Shaping a minibinder against an Lcl C-terminal domain-containing protein

The surface this binder covers has two parts: a greasy helical stretch near the target's N-terminus, and a patch of loops and short strands mixing acidic, polar and nonpolar side chains. The target is an Lcl C-terminal domain-containing protein from Pseudoalteromonadaceae, and the binder is an 83-residue helical miniprotein. Every structure and outcome here comes from comparing computer predictions, and none is measured.

Target sequence: MKTRILFSLAVFSASFQLAAAQTCYDGADTTTPTTRFTLNDDGTVLDTETGLMWQRCSYGQVYDSDTETCAGSTPSLNWQEALRGAENDTTADYDDWQVPNIKELASILEHSCTEPSINEEVFLGTKLQNYWTNTSGVSTMSSAWVYQFDSGLNSLHAKTSDVYLRLVRYEN

Starting binder: SEEALEALKEFKKFAEKYEVSDEDIDEAIKILKSADSDEELQKLAKYAAVLLMRKYVPGGNSDLSRLEVAYMLYAIYKEYYAN

The predicted pose of the binder on its target:
Amino acid sequence: MKTRILFSLAVFSASFQLAAAQTCYDGADTTTPTTRFTLNDDGTVLDTETGLMWQRCSYGQVYDSDTETCAGSTPSLNWQEALRGAENDTTADYDDWQVPNIKELASILEHSCTEPSINEEVFLGTKLQNYWTNTSGVSTMSSAWVYQFDSGLNSLHAKTSDVYLRLVRYEN
Amino acid sequence: SEEALEALKEFKKFAEKYEVSDEDIDEAIKILKSADSDEELQKLAKYAAVLLMRKYVPGGNSDLSRLEVAYMLYAIYKEYYAN
């Protein structure tokens, strides 16, 4: 039997789980500078590079313009619930919110940072966890792609998994 | 140390499996060299691990987690590169 050192590595790597502020490497170019975005008073943000409009808060939270914070809890949802949540969301009186596709969600990763891999001035209270895309696995249609925002890594998750959500729409 | 030796063995397996270039390993070490403290070294090891995995392990199907790779880089750096 090949005994890997996964057990001892897992114990030692768990010590890296100390609460920490976002880590950014200043030797890398920023990919999502705040100047790329137009921050609106209604909890939306326009990404001027892509033309996408995002919610600043994770799904289920409410943006508070007085404090520039997201109030409330954000639920993790299965994939069907995420699609329904987008369909029913009316943030800022828009009714065309969508679950992002994999390329759209990738476009807001901050590649120079981890924990989270996102611009925290723009996208508030981002969970250090998986976020849904509406992109199904090509060979595994029972799975969809996610991005994990602690690291900016993607992976396939079963559509029955409970994962977080950030909504997007197209600005006209 | 025994832990550093095991970390080196596992990292070599990872780098061989995913064909991680020597240039990108050197860049990872350079990133760690910029740390001013052990706390920052741990943070930059996590970043360097993610940098390698974003490039070489798309789709997240690695035998090792990002925290395991980070620890391997940290342990290797402390043993073989730190003053």
């Amino acid at each position: 039997m090949k005994t890997r050192i996964l057990f001892s590595l897992a114990v030692f790597s768990a010590s890296f789980q100390l609460a920490a502020a976002q880590t950014c490497y200043d030797g890398a170019d920023t990919t999502t500078p705040t100047t790329r975005f137009t921050l609106n008073d209604d909890g939306t943000v326009l990404d001027t590079e892509t033309g996408l409009m995002w919610q600043r808060c994770s799904y289920g939270q409410v943006y508070d313009s007085d404090t520039e914070t997201c109030a409330g809890s954000t639920p993790s949802l299965n994939w069907q619930e995420a699609l329904r949540g987008a369909e029913n969301d009316t943030t800022a009186d828009y009714d065309d919110w969508q679950v992002p596709n994999i390329k759209e969600l990738a476009s807001i990763l901050e590649h120079s940072c981890t924990e989270p891999s996102i611009n925290e001035e723009v996208f508030l209270g981002t969970k250090l966890q998986n976020y849904w895309t509406n992109t199904s696995g090509v060979s595994t249609m029972s799975s969809a792609w996610v991005y994990q925002f602690d690291s900016g890594l993607n992976s396939l998750h079963a559509k029955t998994s409970d994962v977080y959500l950030r909504l997007v729409r197209y600005e006209n | 140390s025994e832990e550093a030796l095991e970390a080196l063995k596992e990292f070599k397996k990872f780098a061989e499996k995913y064909e991680v270039s020597d240039e990108d390993i050197d860049e990872a070490i350079k990133i760690l060299k910029s740390a001013d403290s052990d706390e920052e070294l741990q943070k930059l090891a996590k970043y360097a691990a993610v940098l390698l995995m974003r490039k070489y392990v798309p789709g997240g199907n690695s035998d090792l987690s990002r925290l395991e790779v980070a620890y391997m880089l940290y342990a290797i750096y402390k043993e073989y590169y730190a003053n």

Each trial makes substitutions in the template, the best binder so far, and is judged against it.

Trial 1. Problem: Would p.Glu10Met/p.Lys43Tyr/p.Lys46His make the binder better? Solution: Probably not; it looks far worse. In the template, Glu10 on helix 1 touches target Ile5, and Lys43 on helix 3 touches target Thr23. Nearby Lys46 lies against target Phe16, hydrogen-bonds to its backbone and forms a salt bridge with target Glu115. Histidine is shorter and mostly uncharged, so it may fail at those jobs, but the variant has no reliable placement to inspect.

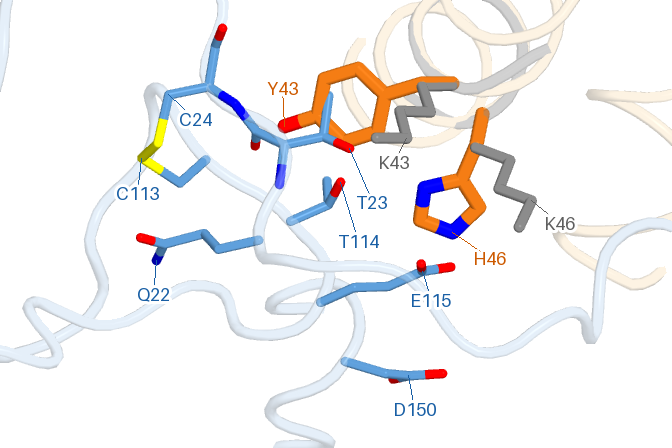
p.Lys46His and p.Lys43Tyr laid onto the template's pose near target Thr23 and Glu115, with old side chains gray, new ones orange and target residues blue. Dashes in these pictures mark polar contacts in a single prediction; the text follows the consensus of the predictions, so the two can differ.

Trial 2. Problem: Is the p.Lys46Glu/p.Met72Val variant worse at binding than the template? Solution: Yes, it is predicted to be worse. Glu46 still touches target Phe16, but puts a negative charge beside target Glu115, making repulsion a likely cause. On helix 4, Val72 loses methionine's faint contact with target Leu9. The binder shifts, and its Ala70, Tyr71 and Tyr74 all leave Phe16.

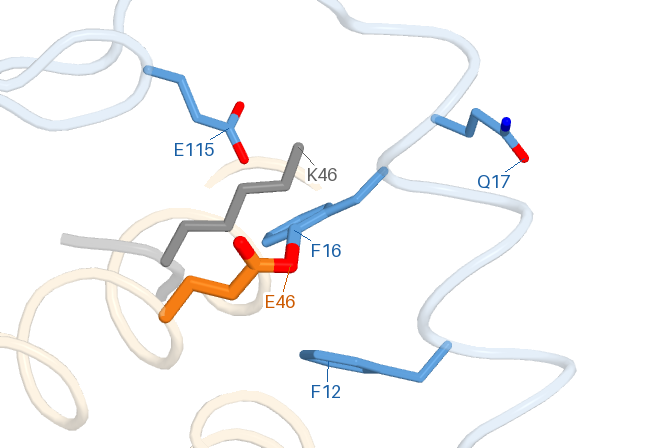
p.Lys46Glu with target Phe16, Gln17 and Glu115.

Trial 3. Problem: Could p.Ile25Leu/p.Gly59Tyr give the binder a tighter hold on the target? Solution: No, the predicted hold stays similar. Position 25, on helix 2, has no lasting target contact either way. In the loop after helix 3, Gly59's backbone hydrogen bond to target Asn154 gives way to a tyrosine resting against target Trp145, perhaps an even trade.

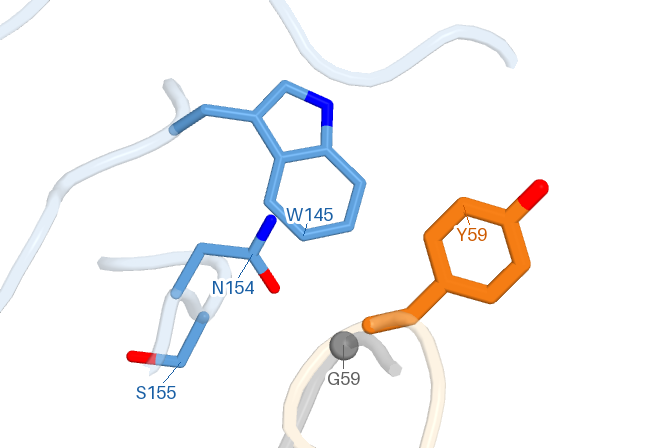
p.Gly59Tyr with target Trp145, Asn154 and Ser155.

Trial 4. Problem: Would p.Lys46Ala/p.Arg54Gln/p.Tyr71Leu improve the binder? Solution: Probably not; it looks far worse, and the model cannot place it with confidence. The template's Arg54, on helix 3, hydrogen-bonds to target Ser117 and the backbones of target His111, Cys113 and Ser151. Glutamine has less reach and fewer donors. However, Lys46's polar contacts also go, as does the Tyr71 ring against target Leu9, Phe12 and Phe16, so the blame cannot be divided.

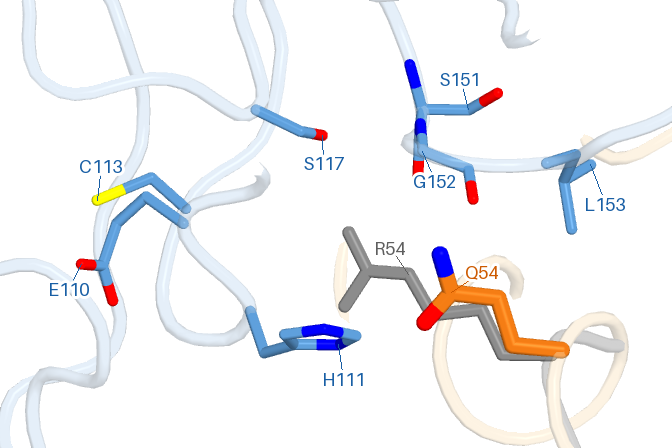
p.Arg54Gln laid onto the template's pose, among target His111, Cys113, Ser117 and Ser151.

Trial 5. Problem: Is p.Glu10Lys/p.Asp63Arg/p.Tyr71Phe worse at binding than the template? Solution: No, they are predicted to be comparable. Lys10 leaves target Ile5, and Arg63, in the loop before helix 4, gives up aspartate's salt bridge and backbone hydrogen bond to target Arg4. Phe71 keeps target Phe12 and Phe16 but loses Leu9. Even the bridge from binder Lys46 to target Glu115 goes, suggesting that neither salt bridge is indispensable.

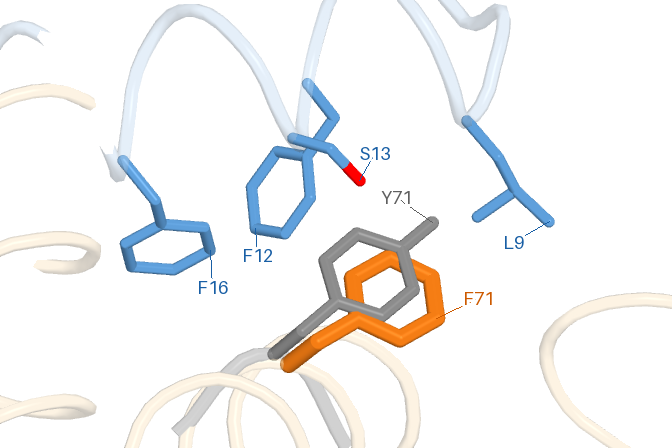
p.Tyr71Phe with target Leu9, Phe12 and Phe16.

Trial 6. Problem: Could p.Asp63Ser/p.Leu67Tyr/p.Glu68Phe tighten the hold? Solution: No, the modelled hold stays similar. On helix 4, Tyr67 adds target Ser13 and Phe16 to leucine's contact with Gln17, while Phe68 meets target Leu9 as glutamate did. Ser63 lets go of target Arg4, and binder Gly60 loses its backbone bond to target Asn154. Extra aromatic packing may simply offset the lost polar links.

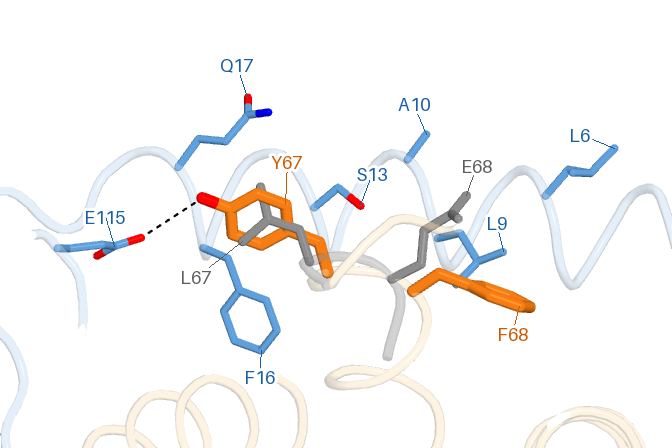
p.Leu67Tyr and p.Glu68Phe with target Leu9, Ser13, Phe16 and Gln17.

Trial 7. Problem: Would p.Leu44Lys/p.Val50Ala make the binder better? Solution: Probably not; it looks far worse, with no dependable pose. Both sites are on helix 3, where Leu44 grazes target Tyr25 and Val50 sits against target Thr114 and Ser151. Alanine trims that contact, while lysine puts a charge where a greasy side chain may support the binder's fold. This trial cannot separate the two.

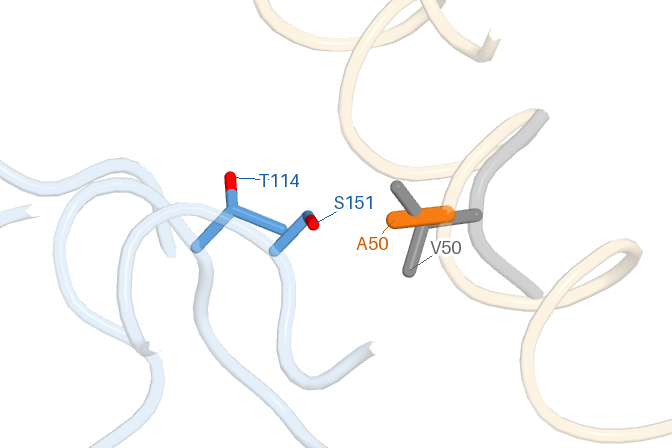
p.Val50Ala with target Thr114 and Ser151.

Trial 8. Problem: Does p.Glu6Asp/p.Tyr71Leu bind worse than the template? Solution: No, the predictions are comparable. Asp6, on helix 1, keeps target Ile5 and adds Arg4. Leu71 reaches the same target residues as tyrosine: Leu9, Phe12 and Phe16. A nonpolar side chain without a ring appears sufficient, which points to the other two substitutions in trial 4.

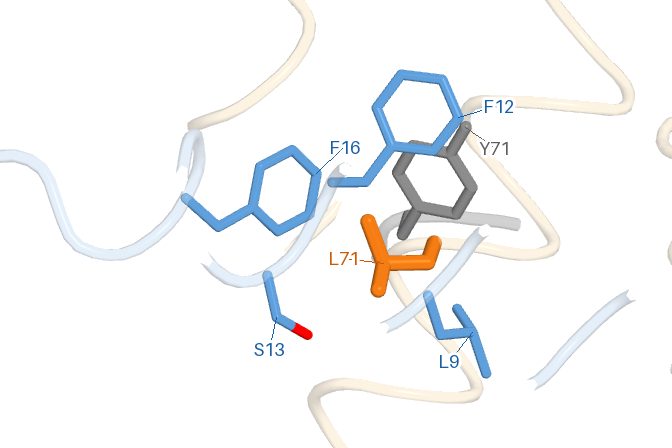
p.Tyr71Leu with target Leu9, Phe12 and Phe16.

Trial 9. Problem: Could p.Arg54Phe/p.Pro58His give a tighter hold? Solution: No, the predicted hold is far looser, and the binder's position becomes uncertain. Phenylalanine's side chain cannot donate any of Arg54's hydrogen bonds to the target loops, a plausible cause. Histidine may contribute by altering the binder loop where Pro58 brushes target Asn154.

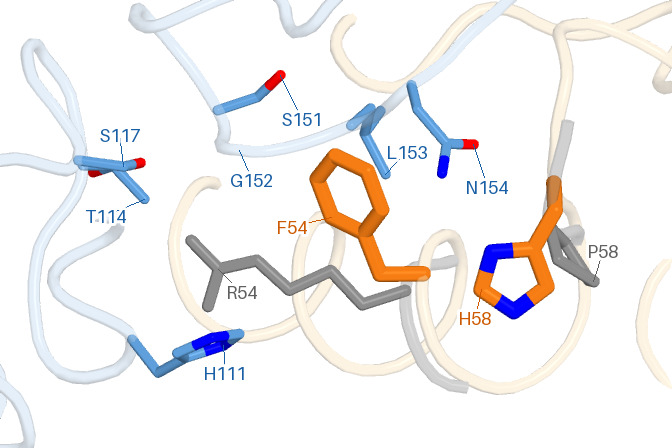
p.Arg54Phe and p.Pro58His laid onto the template's pose near target His111, Ser117, Ser151 and Asn154.

Trial 10. Problem: Would p.Leu44Ala/p.Lys46Leu/p.Arg54Lys improve the binder? Solution: Probably not; it looks far worse, again without a trustworthy pose. Lys54 keeps the charge but lacks arginine's broad, flat array of donors. Leu46 cannot pair with target Glu115, and Ala44 removes bulk near target Tyr25. With three helix 3 positions changed, none can be singled out.

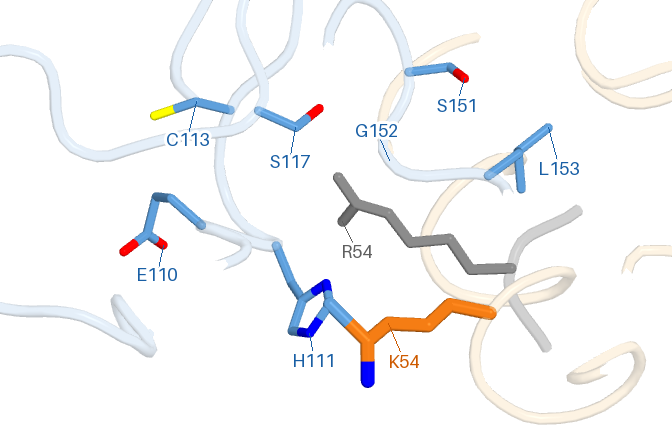
p.Arg54Lys among target His111, Cys113, Ser117 and Ser151.

Trial 11. Problem: Is p.Glu10Gln/p.Gln42Glu/p.Tyr71Trp worse at binding than the template? Solution: Yes, it is predicted to be worse. Gln10 leaves target Ile5, Glu42 on helix 3 only skims target Phe16 where glutamine nestled against it, and binder Tyr74 loses Phe16 too. Trp71 finds no stable contact. Since phenylalanine and leucine are tolerated there, tryptophan may be too bulky, though the new charge at 42 could also matter.

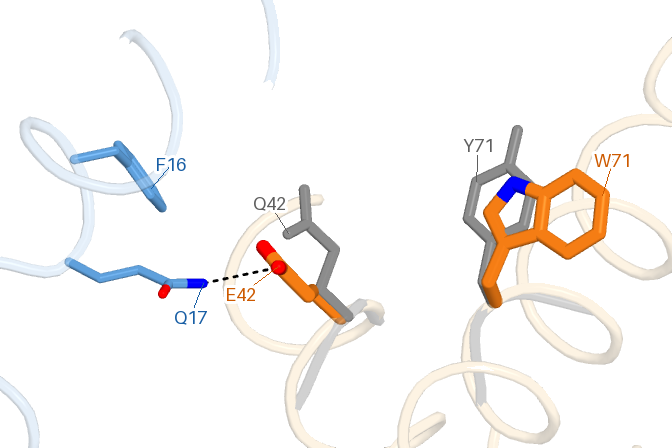
p.Tyr71Trp and p.Gln42Glu near target Phe16 and Gln17, with the old binder laid onto the new pose.

Trial 12. Problem: Could p.Val50Ala/p.Pro58Ala give the binder a tighter hold? Solution: Yes, the predicted hold is far tighter, and this becomes the template. Ala50 only lightly touches target Thr114, Ser151 and Leu153, and Ala58 brushes target Asn154 as proline did. Binder Glu6 gains target Met1 and binder Gln42 gains target Phe12, while binder Tyr71 and Tyr74 leave Phe16. Binder Tyr47 bonds to the backbone of target His111, but it also does so in several unimproved variants. These contacts do not explain such a large gain; a smaller side chain and freer loop might let the binder seat better. Ala50's presence here makes Lys44 the likelier culprit in trial 7.

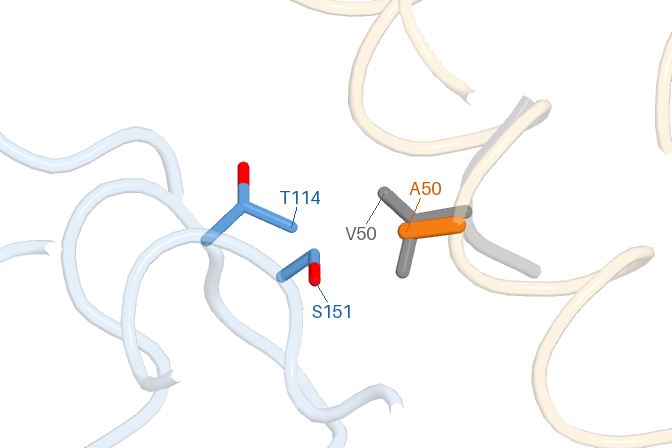
p.Val50Ala with target Thr114 and Ser151.

Trial 13. Problem: Would p.Glu10Lys/p.Arg66Tyr make the binder better? Solution: Probably not; it looks unchanged. In the new template, Arg66 on helix 4 forms salt bridges with target Glu115 and Asp150 and touches Ser151. Tyr66 engages the same residues, hydrogen-bonding to Glu115 and lying against the other two, so positive charge seems optional here. Lys10 drops a marginal contact with target Ile5, and the contacts gained in trial 12 disappear.

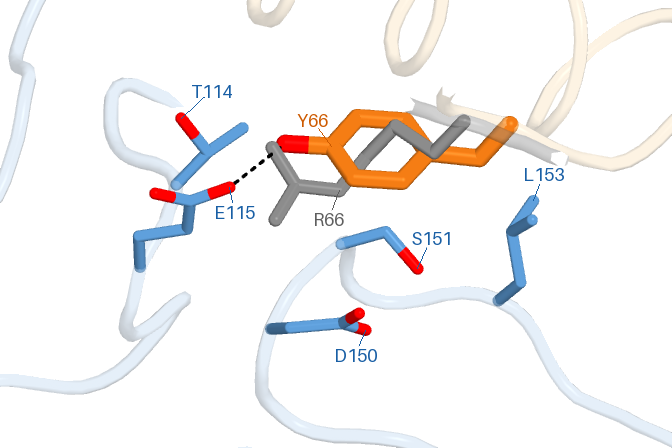
p.Arg66Tyr with target Glu115, Asp150 and Ser151.

Trial 14. Problem: Is p.Glu40Lys/p.Arg66Tyr/p.Ala70Gly worse at binding than the template? Solution: No, it is predicted to be better, and becomes the template. Tyr66 makes the same exchange as in trial 13. Lys40 on helix 3 and Gly70 on helix 4 newly graze target Cys24 and Phe16, respectively. The binder shifts, giving up its contacts from Glu6 to target Met1 and from Gln42 and Tyr74 to target Phe12. In return, its Leu44 meets target Tyr25, its Tyr71 regains target Phe16, and its Lys46 bonds to target Gln17's backbone. Glycine may make room for this fit, but no substitution is tested alone.

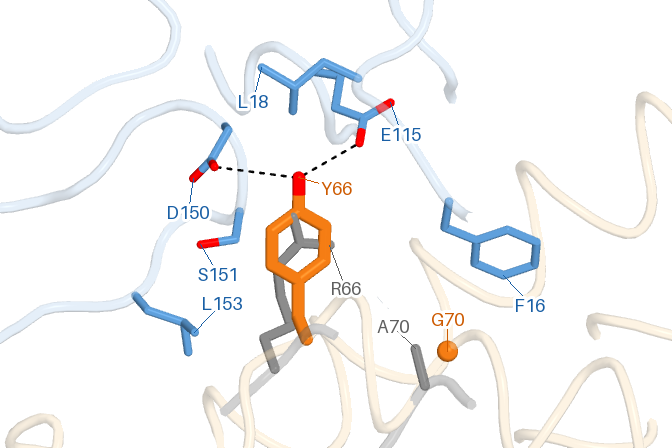
p.Arg66Tyr and p.Ala70Gly with target Phe16, Glu115, Asp150 and Ser151.

Trial 15. Problem: Could p.Glu10Lys/p.Ile25Leu tighten the hold? Solution: No, the computed hold stays similar. Lys10 skims target Leu9 just as glutamate does, and position 25 still makes no regular target contact. Both appear peripheral, which would explain why even a charge reversal passes unnoticed.

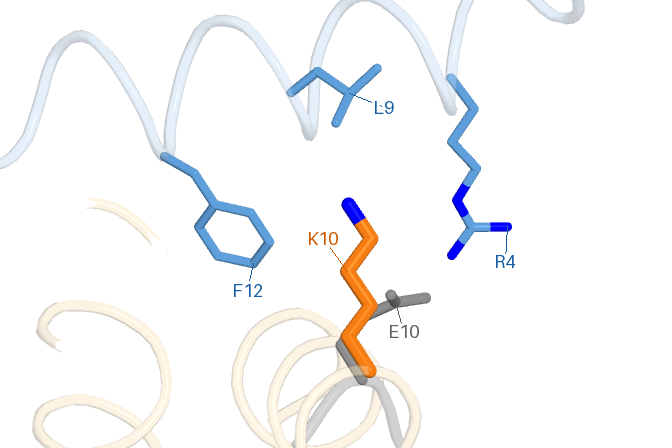
p.Glu10Lys with target Arg4, Leu9 and Phe12.

The best design overall comes from trial 14 and carries p.Glu40Lys/p.Val50Ala/p.Pro58Ala/p.Arg66Tyr/p.Ala70Gly. It is predicted to be far better than the starting binder, with a confidently modelled interface.

Final binder: SEEALEALKEFKKFAEKYEVSDEDIDEAIKILKSADSDEKLQKLAKYAAALLMRKYVAGGNSDLSYLEVGYMLYAIYKEYYAN

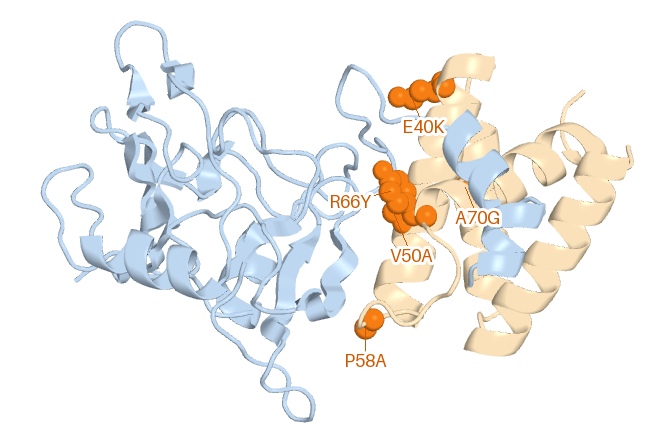
The whole final complex, with the target pale blue, the binder pale orange and side chains that differ from the start as orange spheres.

So what does this target want? The predictions favor an interface built on helix 3: Arg54 donating hydrogen bonds to the target's loops, Lys46 beside target Glu115 and Phe16, and Leu44 and Tyr47 against target Tyr25. Every variant replacing binder residue 44, 46 or 54 fares worse, though always alongside other substitutions.

Around that core, they favor alanines together at binder positions 50 and 58, next to a loop whose backbone bonds to target Asn154. Position 66 takes arginine or tyrosine, both able to donate a hydrogen bond to target Glu115, and tyrosine does best in company with Lys40 and Gly70. Position 71 suits tyrosine, phenylalanine or leucine against target Phe12 and Phe16. Binder positions 10, 25 and 63 appear forgiving.

The predictions argue against an acid at binder position 46, any of the tested replacements for Arg54 and, more tentatively, a charge at 44 or tryptophan at 71.